A tryptophan on one of the helices is the most distinctive residue of this site on the target, an EthD family reductase from a Gammaproteobacteria bacterium. Beside it lie aliphatic side chains and the edge of a β-sheet. The binder is a 66-residue minibinder. Every structure and binding effect described here is computed, not measured.

Target: MLKVLVLVHRRPGLTHEEFTRGYRDEVGPAVAQNVPGVIRYAQNHHPQQRDGSDAPWDGVGELWLADLAAWQRVQEFAASPAGQAVVDLEAKYIDRSRMTILVCDEVVMKDDGAEMPRPPQPLPADSGGAGGTASGA

Starting binder: SIRERIKLALAFLGDMYAKASKAFDEYFDEYGEDPELYEFTFTYDGEEYTVVVEVDPNSVIVTLSR

Co-folded model of the target and the binder:
Amino acid sequence: MLKVLVLVHRRPGLTHEEFTRGYRDEVGPAVAQNVPGVIRYAQNHHPQQRDGSDAPWDGVGELWLADLAAWQRVQEFAASPAGQAVVDLEAKYIDRSRMTILVCDEVVMKDDGAEMPRPPQPLPADSGGAGGTASGA
Amino acid sequence: SIRERIKLALAFLGDMYAKASKAFDEYFDEYGEDPELYEFTFTYDGEEYTVVVEVDPNSVIVTLSR
């Protein structure tokens, strides 16, 4: 199984809140609904950034791809009109001149979350709080 | 193969994949397989991008910058 991490930065001129909302509410669903071959998709949001500061990342997408056939479908999608539509949506929020992509071999060391079939509850309405590891796995 | 692993990673560049993949293939054909590092450029929509690929047996890291 392939694990892919995509480190992204917010498009210049966006506030942290504008990026977070667009990435979560527009980009996230579009990727989840349209990119083929992905069996699990999750986003990791930077807990808080001051506007105007440059962080090492603003978001990290996590994708799980089962096999080579899934990989080939992603490549075909990337070349398609539907793929361009997702890219156009990403470009509203993500700085496409700066991305880091890590393709990894995932080694799971502990998996107690198998008894929790849904994601953890959202953090309290304290925007200054740091989220811990939020993996539902 | 190392070529296939790198192309998997480049696919996540979305609409830039075709140009990036071609530039990578030309680099790979000219310089051959490197077990650790690739650096090449491509042009997309009038802009030149730099790609650095770092490779080891268990991971591929693609850094795109302009």

At the outset, the binder's first helix lays Leu8 against target Trp71, and Phe12 among target Val4, Leu65, Val74 and Ile101. Just beyond the helix, binder Asp15 forms a salt bridge with target Arg96. Binder residues 58 to 66, largely its third strand, pair backbone to backbone with the target between Ser97 and Asp105. Each trial mutates the baseline, the best design so far.

## Trial 1: Positions 4 and 9

Relative to the baseline, E4P/A9L is predicted to make a far poorer binder. Both positions lie in the first helix, where Glu4 grazes target Trp71 and Ala9 grazes target Ile101 and Val103. The variant has no reliable pose. Proline may disturb the helix, or leucine may crowd a space suited to a methyl group. Neither mutation is kept.

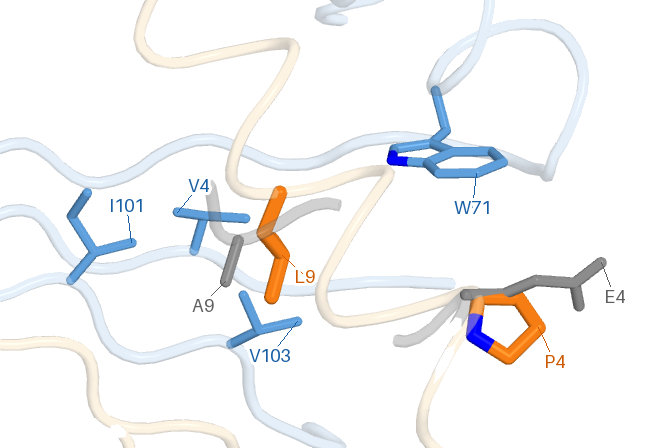
E4P/A9L overlaid on the baseline pose with target Trp71, Ile101 and Val103; old side chains are gray, new ones orange and target residues blue. Here and below, any dashes link polar atoms that lie close in one sampled model; the text counts only contacts that most of the models share.

## Trial 2: Positions 4, 12 and 13

Predicted binding under E4R/F12Y/L13F is severely impaired, and the model cannot place the variant with confidence. Binder Leu13 normally rests on target Ile101, with a backbone hydrogen bond to target Arg96. One plausible cause is the hydroxyl that Tyr12 brings into nonpolar surroundings, although the charge reversal at binder position 4 and the larger residue at 13 cannot be excluded. The baseline stands.

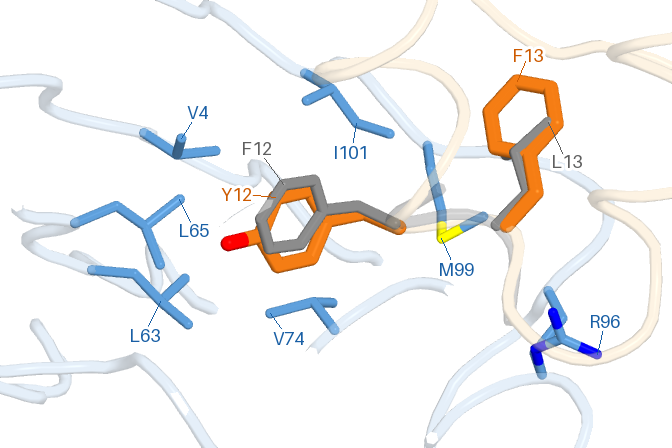
F12Y and L13F with target Val4, Leu65, Val74, Arg96 and Ile101.

## Trial 3: Positions 7 and 16

With K7L/M16L in place, the binder is expected to underperform the baseline by a wide margin. Binder Lys7, in the first helix, only brushes target Trp71 and Gln75, and Met16, in the second, brushes target Arg96 and Met99. Such light contacts do not explain why the variant finds no dependable pose. It is dropped.

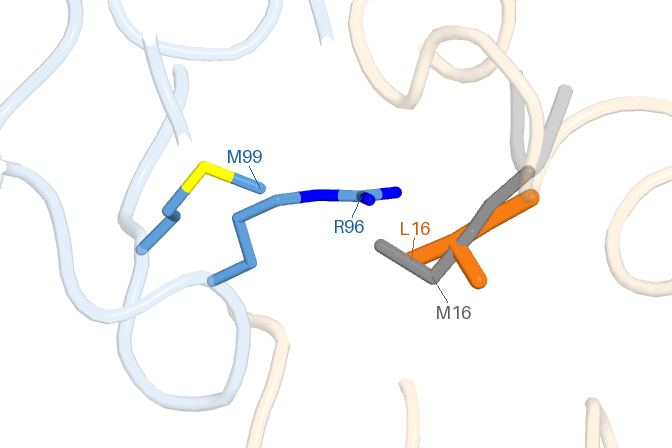
M16L with target Arg96 and Met99.

## Trial 4: Positions 15, 60 and 66

D15L/V60F/R66Q yields a much poorer binder than the baseline in the model, with no trustworthy pose. Leucine cannot reproduce the salt bridge from binder Asp15 to target Arg96, or its hydrogen bond to target Gln84. Binder Val60 and Arg66 pair with the backbones of target Val103 and Ser97, and a bulky Phe60 could also disturb that pairing. The starting design remains the baseline.

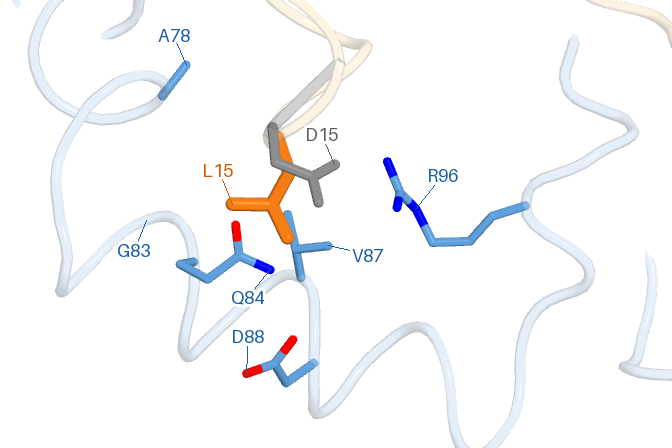
D15L overlaid on the baseline pose with target Gln84, Val87 and Arg96.

## Trial 5: Positions 11 and 13

Computed binding under A11V/L13F is improved. Binder Ala11 lies against target Gln75, whereas the larger Val11 reaches target Trp71. Phe13 keeps the contact with target Ile101 but gives up the backbone hydrogen bond to Arg96. Elsewhere, binder Arg5 gains a salt bridge with target Asp105 and packing on Leu68 and Val103, while binder Asp15 leaves target Gln84.

The extra nonpolar bulk may seat the helix more favorably, though neither mutation can be credited alone. Both enter the baseline, so Phe13 is acceptable in this company despite the result of trial 2.

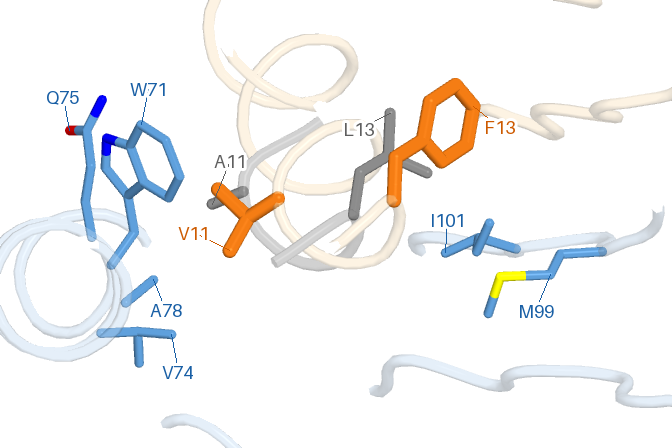
A11V/L13F with target Trp71, Val74, Gln75 and Ile101.

## Trial 6: Positions 12 and 64

With F12R/L64W in place, the binder is predicted to fall far below the baseline, and its placement becomes uncertain. Binder Phe12 now sits among target Val4, Val6, Leu63 and Ile101, a nonpolar pocket where burying arginine's charge should be costly. Binder Leu64 pairs with the backbone of target Met99, and tryptophan may be too large for that strand position. Both mutations are discarded.

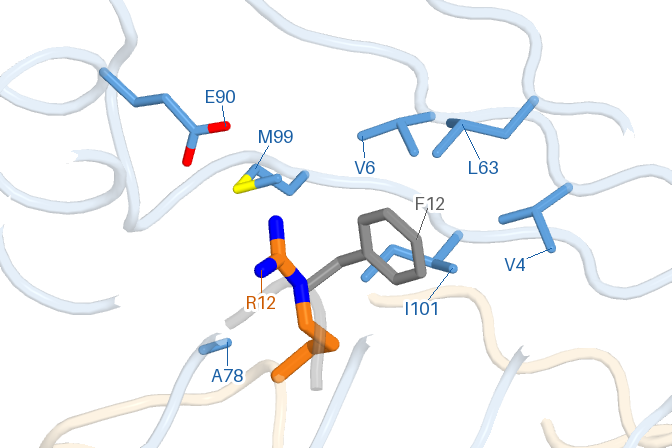
F12R with target Val4, Val6, Leu63 and Ile101.

## Trial 7: Positions 9, 12 and 64

Relative to the baseline, A9Q/F12L/L64R gives a much weaker predicted binder, without a credible pose. Leucine keeps binder position 12 hydrophobic but may underfill the pocket. Gln9 puts a longer, polar side chain where alanine meets target Ile101, and Arg64 adds charge to the pairing strand. Any of these could be responsible, and none is retained.

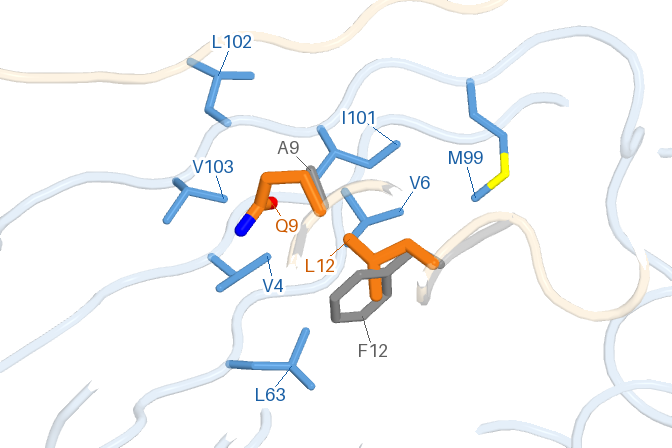
F12L and A9Q overlaid on the baseline pose with target Val4, Val6, Leu63 and Ile101.

## Trial 8: Positions 5 and 11

Binding under R5M/V11Y is predicted to be greatly impaired. Binder Met5 still touches target Val103, but loses arginine's contact with Leu68 and its salt bridge with Asp105. Binder Tyr11 trades target Trp71 for Val74, Gln75 and Ala78, and hydrogen-bonds to the Val74 backbone. These new contacts apparently fail to repay the loss of the ion pair and the tryptophan contact. The baseline keeps Arg5 and Val11.

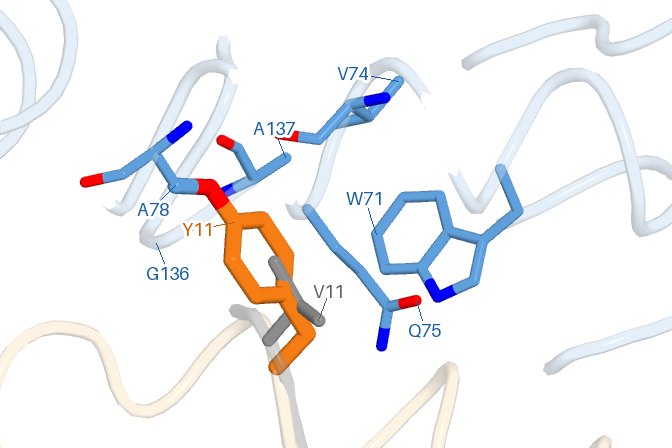
V11Y with target Trp71, Val74, Gln75 and Ala78.

## Trial 9: Positions 64 and 66

With L64N/R66Y in place, the binder underperforms the baseline in the prediction. Binder Asn64 preserves the pairing with target Met99 and adds a hydrogen bond to the target Arg96 backbone. Tyr66, at the binder's C-terminus, still leans on target Ser97 but no longer pairs with its backbone, and binder Val11 slips off target Trp71. Fraying at the end of the strand may outweigh the added bond. The variant is set aside.

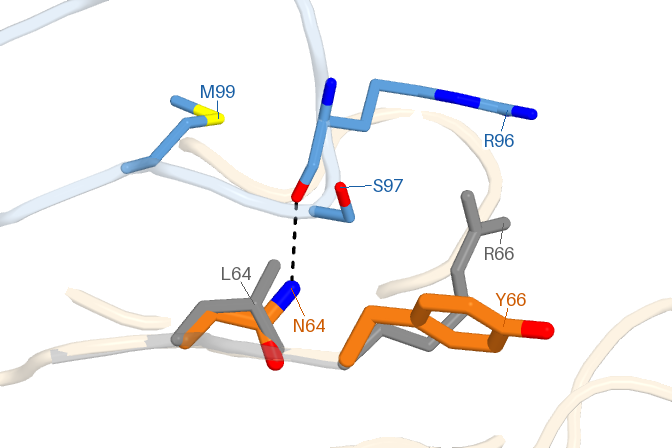
L64N/R66Y with target Arg96, Ser97 and Met99.

## Trial 10: Positions 56 and 61

Relative to the baseline, D56G/I61L makes a better predicted binder. In the pairing strand, binder Ile61 touches target Leu102, while Leu61 spans both Thr100 and Leu102. Branching one carbon farther from the backbone may let leucine cover more of the target strand. Binder position 56, in the second strand, has no lasting target contact as either residue, though glycine could help indirectly. The pair is carried forward.

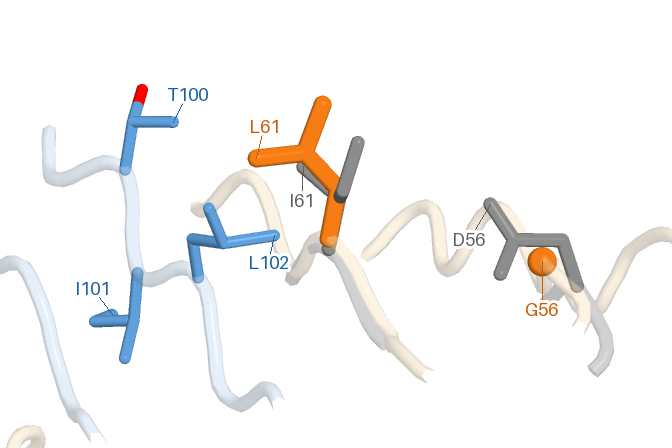
I61L and D56G with target Thr100, Ile101 and Leu102.

## Trial 11: Positions 5, 12 and 64

Modelled binding under R5E/F12R/L64A is badly impaired, and no convincing complex emerges. Glu5 puts a negative charge where the binder's arginine pairs with target Asp105, inviting repulsion. Arg12 again replaces the ring in the nonpolar pocket, and Ala64 strips most of a side chain from the pairing strand. The three effects cannot be separated, and the baseline is unchanged.

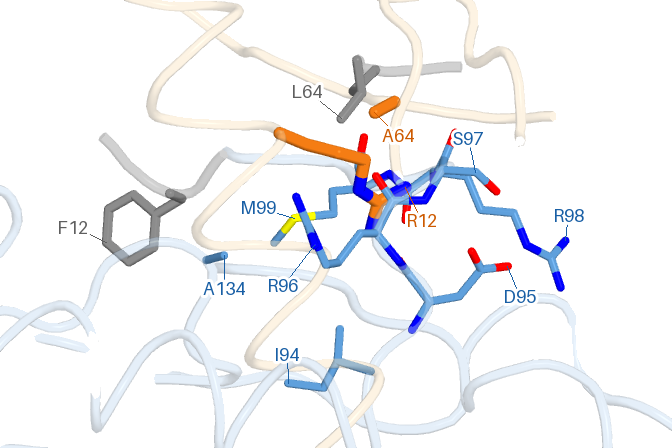
F12R and L64A overlaid on the baseline pose, with target Arg96, Ser97, Arg98 and Met99 drawn.

## Trial 12: Positions 5, 8 and 12

With R5E/L8I/F12Y in place, the binder is computed to trail the baseline by far, again lacking a reliable pose. Binder Leu8 lies between target Trp71 and Val103, and β-branched isoleucine may suit both that gap and the helix less well. Because Glu5 and Tyr12 bring their own likely penalties, the trial says little about isoleucine itself. Nothing is kept.

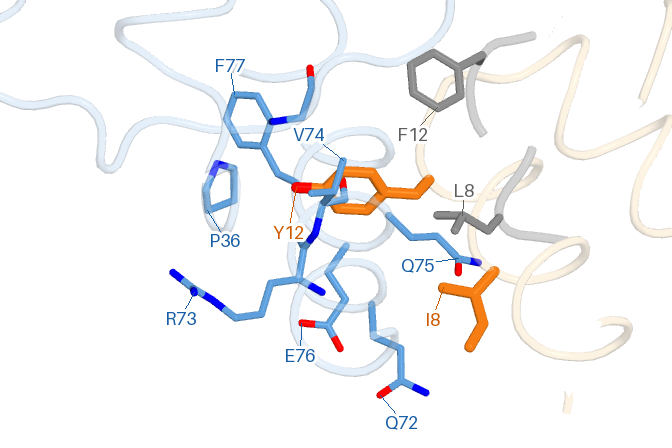
F12Y and L8I overlaid on the baseline pose, with target Val74, Gln75 and Phe77 drawn.

## Trial 13: Positions 8 and 64

L8P/L64A is expected to make a far poorer binder than the baseline, and the model settles on no firm pose. Proline cannot donate a backbone hydrogen bond, so at binder position 8 it probably distorts the helix while removing leucine's packing on target Trp71 and Val103. The shortened side chain at binder position 64 may add to the damage. The variant is rejected.

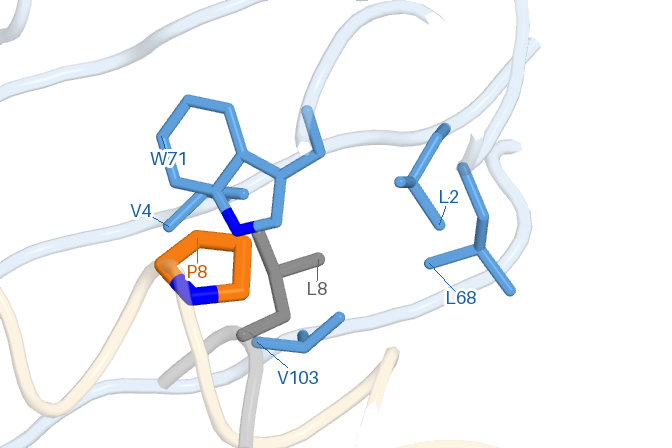
L8P overlaid on the baseline pose with target Val4, Trp71 and Val103.

## Trial 14: Positions 64 and 66

Predicted binding under L64S/R66K is strongly impaired. Binder Ser64 retains the pairing with target Met99 and adds a hydrogen bond to that residue's backbone. Lys66 keeps arginine's charge, yet loses the backbone pairing with target Ser97 and only skims it. Binder Phe13 gains a backbone bond to target Arg96, while binder Tyr17 leaves target Gln75. As in trial 9, added hydrogen bonds do not seem to compensate for losing leucine and loosening the terminus. The baseline holds.

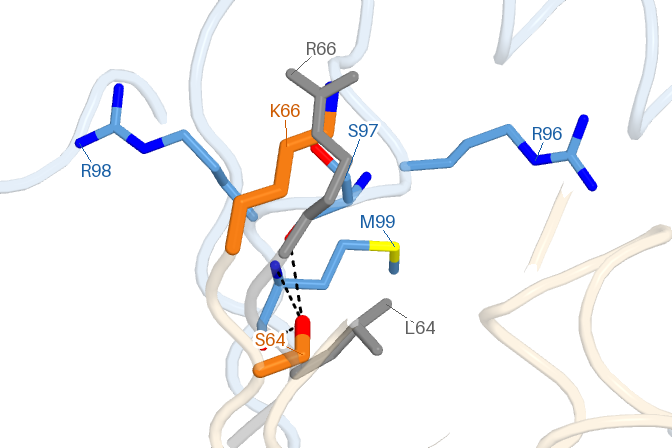
L64S/R66K with target Arg96, Ser97 and Met99.

## Trial 15: Positions 26, 65 and 66

With E26K/S65T/R66Q in place, the binder is predicted to outperform the baseline. Binder Gln66 maintains both the backbone pairing and the packing with target Ser97. Thr65 grazes target Ser97, where serine also grazed Arg98, and position 26 in the second helix stays clear of the target. Binder Val11 gains a contact with target Val74.

The contacts offer little explanation. Threonine's preference for strands may help, as may removing a positive charge near target Arg96 and Arg98. All three mutations join the baseline, which suggests that R66Q was not the main fault in trial 4.

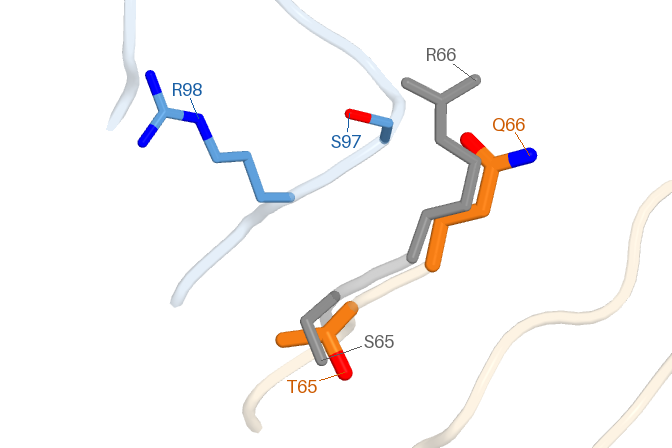
R66Q and S65T with target Ser97 and Arg98.

## Trial 16: Positions 7, 8 and 15

Relative to the baseline, K7Q/L8V/D15E makes a much poorer binder in the model, with no secure pose. Binder Lys7 now rests on target Trp71, and Leu8 touches target Val4, Trp71 and Val103, so shortening both may uncover the tryptophan. Glu15 preserves the charge that meets target Arg96, but its extra methylene could misalign the salt bridge. These conservative mutations are not adopted.

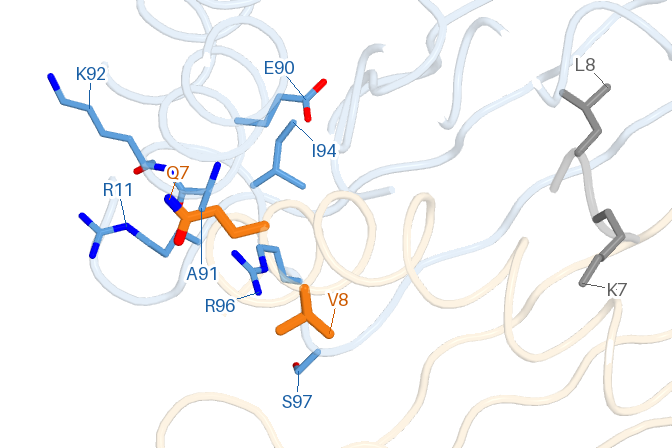
L8V and K7Q overlaid on the baseline pose, with target Glu90, Lys92, Ile94 and Arg96 drawn.

## Trial 17: Positions 13 and 15

Binding under F13K/D15V is expected to be heavily impaired, and the variant cannot be placed reliably. Binder Lys13 brings a charge where phenylalanine covers target Ile101. Binder Val15 might still touch target Val87, but cannot form a salt bridge with Arg96. Each mutation appears to mismatch the polarity of its partner, and both are left behind.

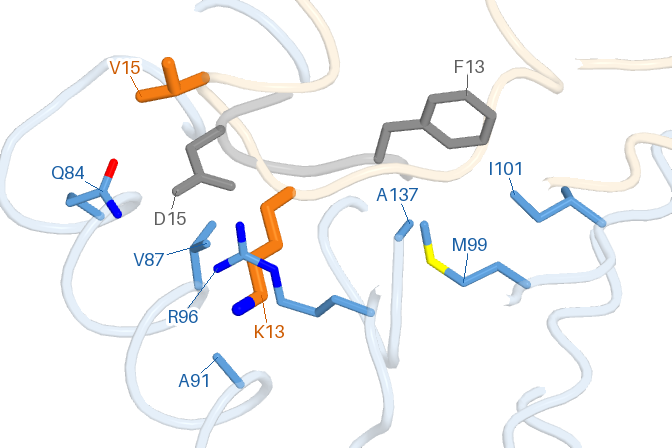
F13K/D15V overlaid on the baseline pose with target Val87, Arg96 and Ile101.

## Trial 18: Positions 44, 58 and 64

With Y44L/N58Q/L64M in place, the binder is predicted to fall well short of the baseline. In the binder's first strand, Leu44 loses tyrosine's faint contact with target Arg96. Gln58, in a binder loop, gains backbone pairing with target Asp105, and Met64 keeps the pairing with target Met99. In the first helix, Val11 exchanges target Val74 for Trp71, while Lys7 leaves target Trp71 and Leu8 leaves target Val4. Changes in the binder's sheet may therefore shift its helix. The baseline is retained.

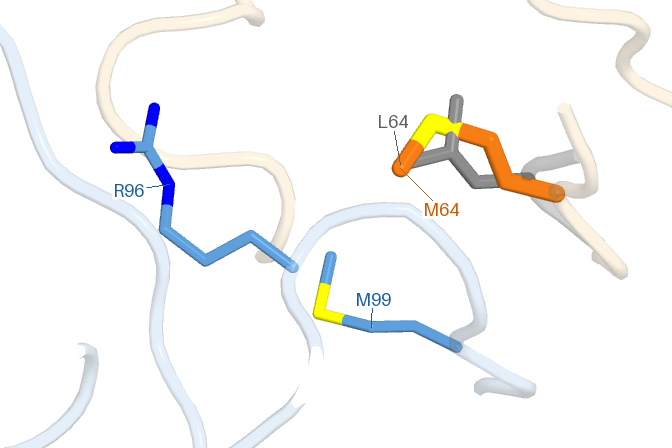
L64M with target Arg96 and Met99.

## What the target asks of a binder

The best design comes from trial 15 and carries A11V/L13F/E26K/D56G/I61L/S65T/R66Q. It is predicted to bind far better than the starting design, with a confidently modelled interface.

Final binder: SIRERIKLALVFFGDMYAKASKAFDKYFDEYGEDPELYEFTFTYDGEEYTVVVEVGPNSVLVTLTQ

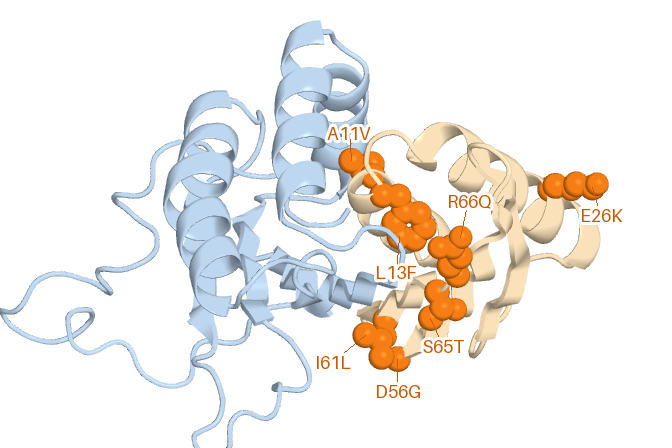
The final complex, with the target pale blue, the binder pale orange and side chains that differ from the start as orange spheres.

Because every trial combines mutations, preferences at single positions are inferences. On the binder's helix, the predictions favor a closely fitted nonpolar face: Phe12 in the pocket of target Val4, Val6, Leu63 and Ile101, Leu8 against target Trp71, a compact Val11 by target Val74 and Gln75, and small Ala9 and aromatic Phe13 on target Ile101. At the margins they favor binder Arg5 opposite target Asp105, Asp15 opposite target Arg96, and Lys7 lying on target Trp71.

Along the binder's strand, the predictions favor unbroken backbone pairing of Val60, Val62, Leu64 and Gln66 with target Val103, Ile101, Met99 and Ser97, with binder Leu61 covering target Leu102. Every variant that replaces Leu64 fares worse, perhaps because its side chain supports the binder's own fold. The predictions argue against proline in the helix, charge or a hydroxyl at position 12, loss of either salt bridge, and extra hydrogen bonds gained at the expense of packing or strand pairing.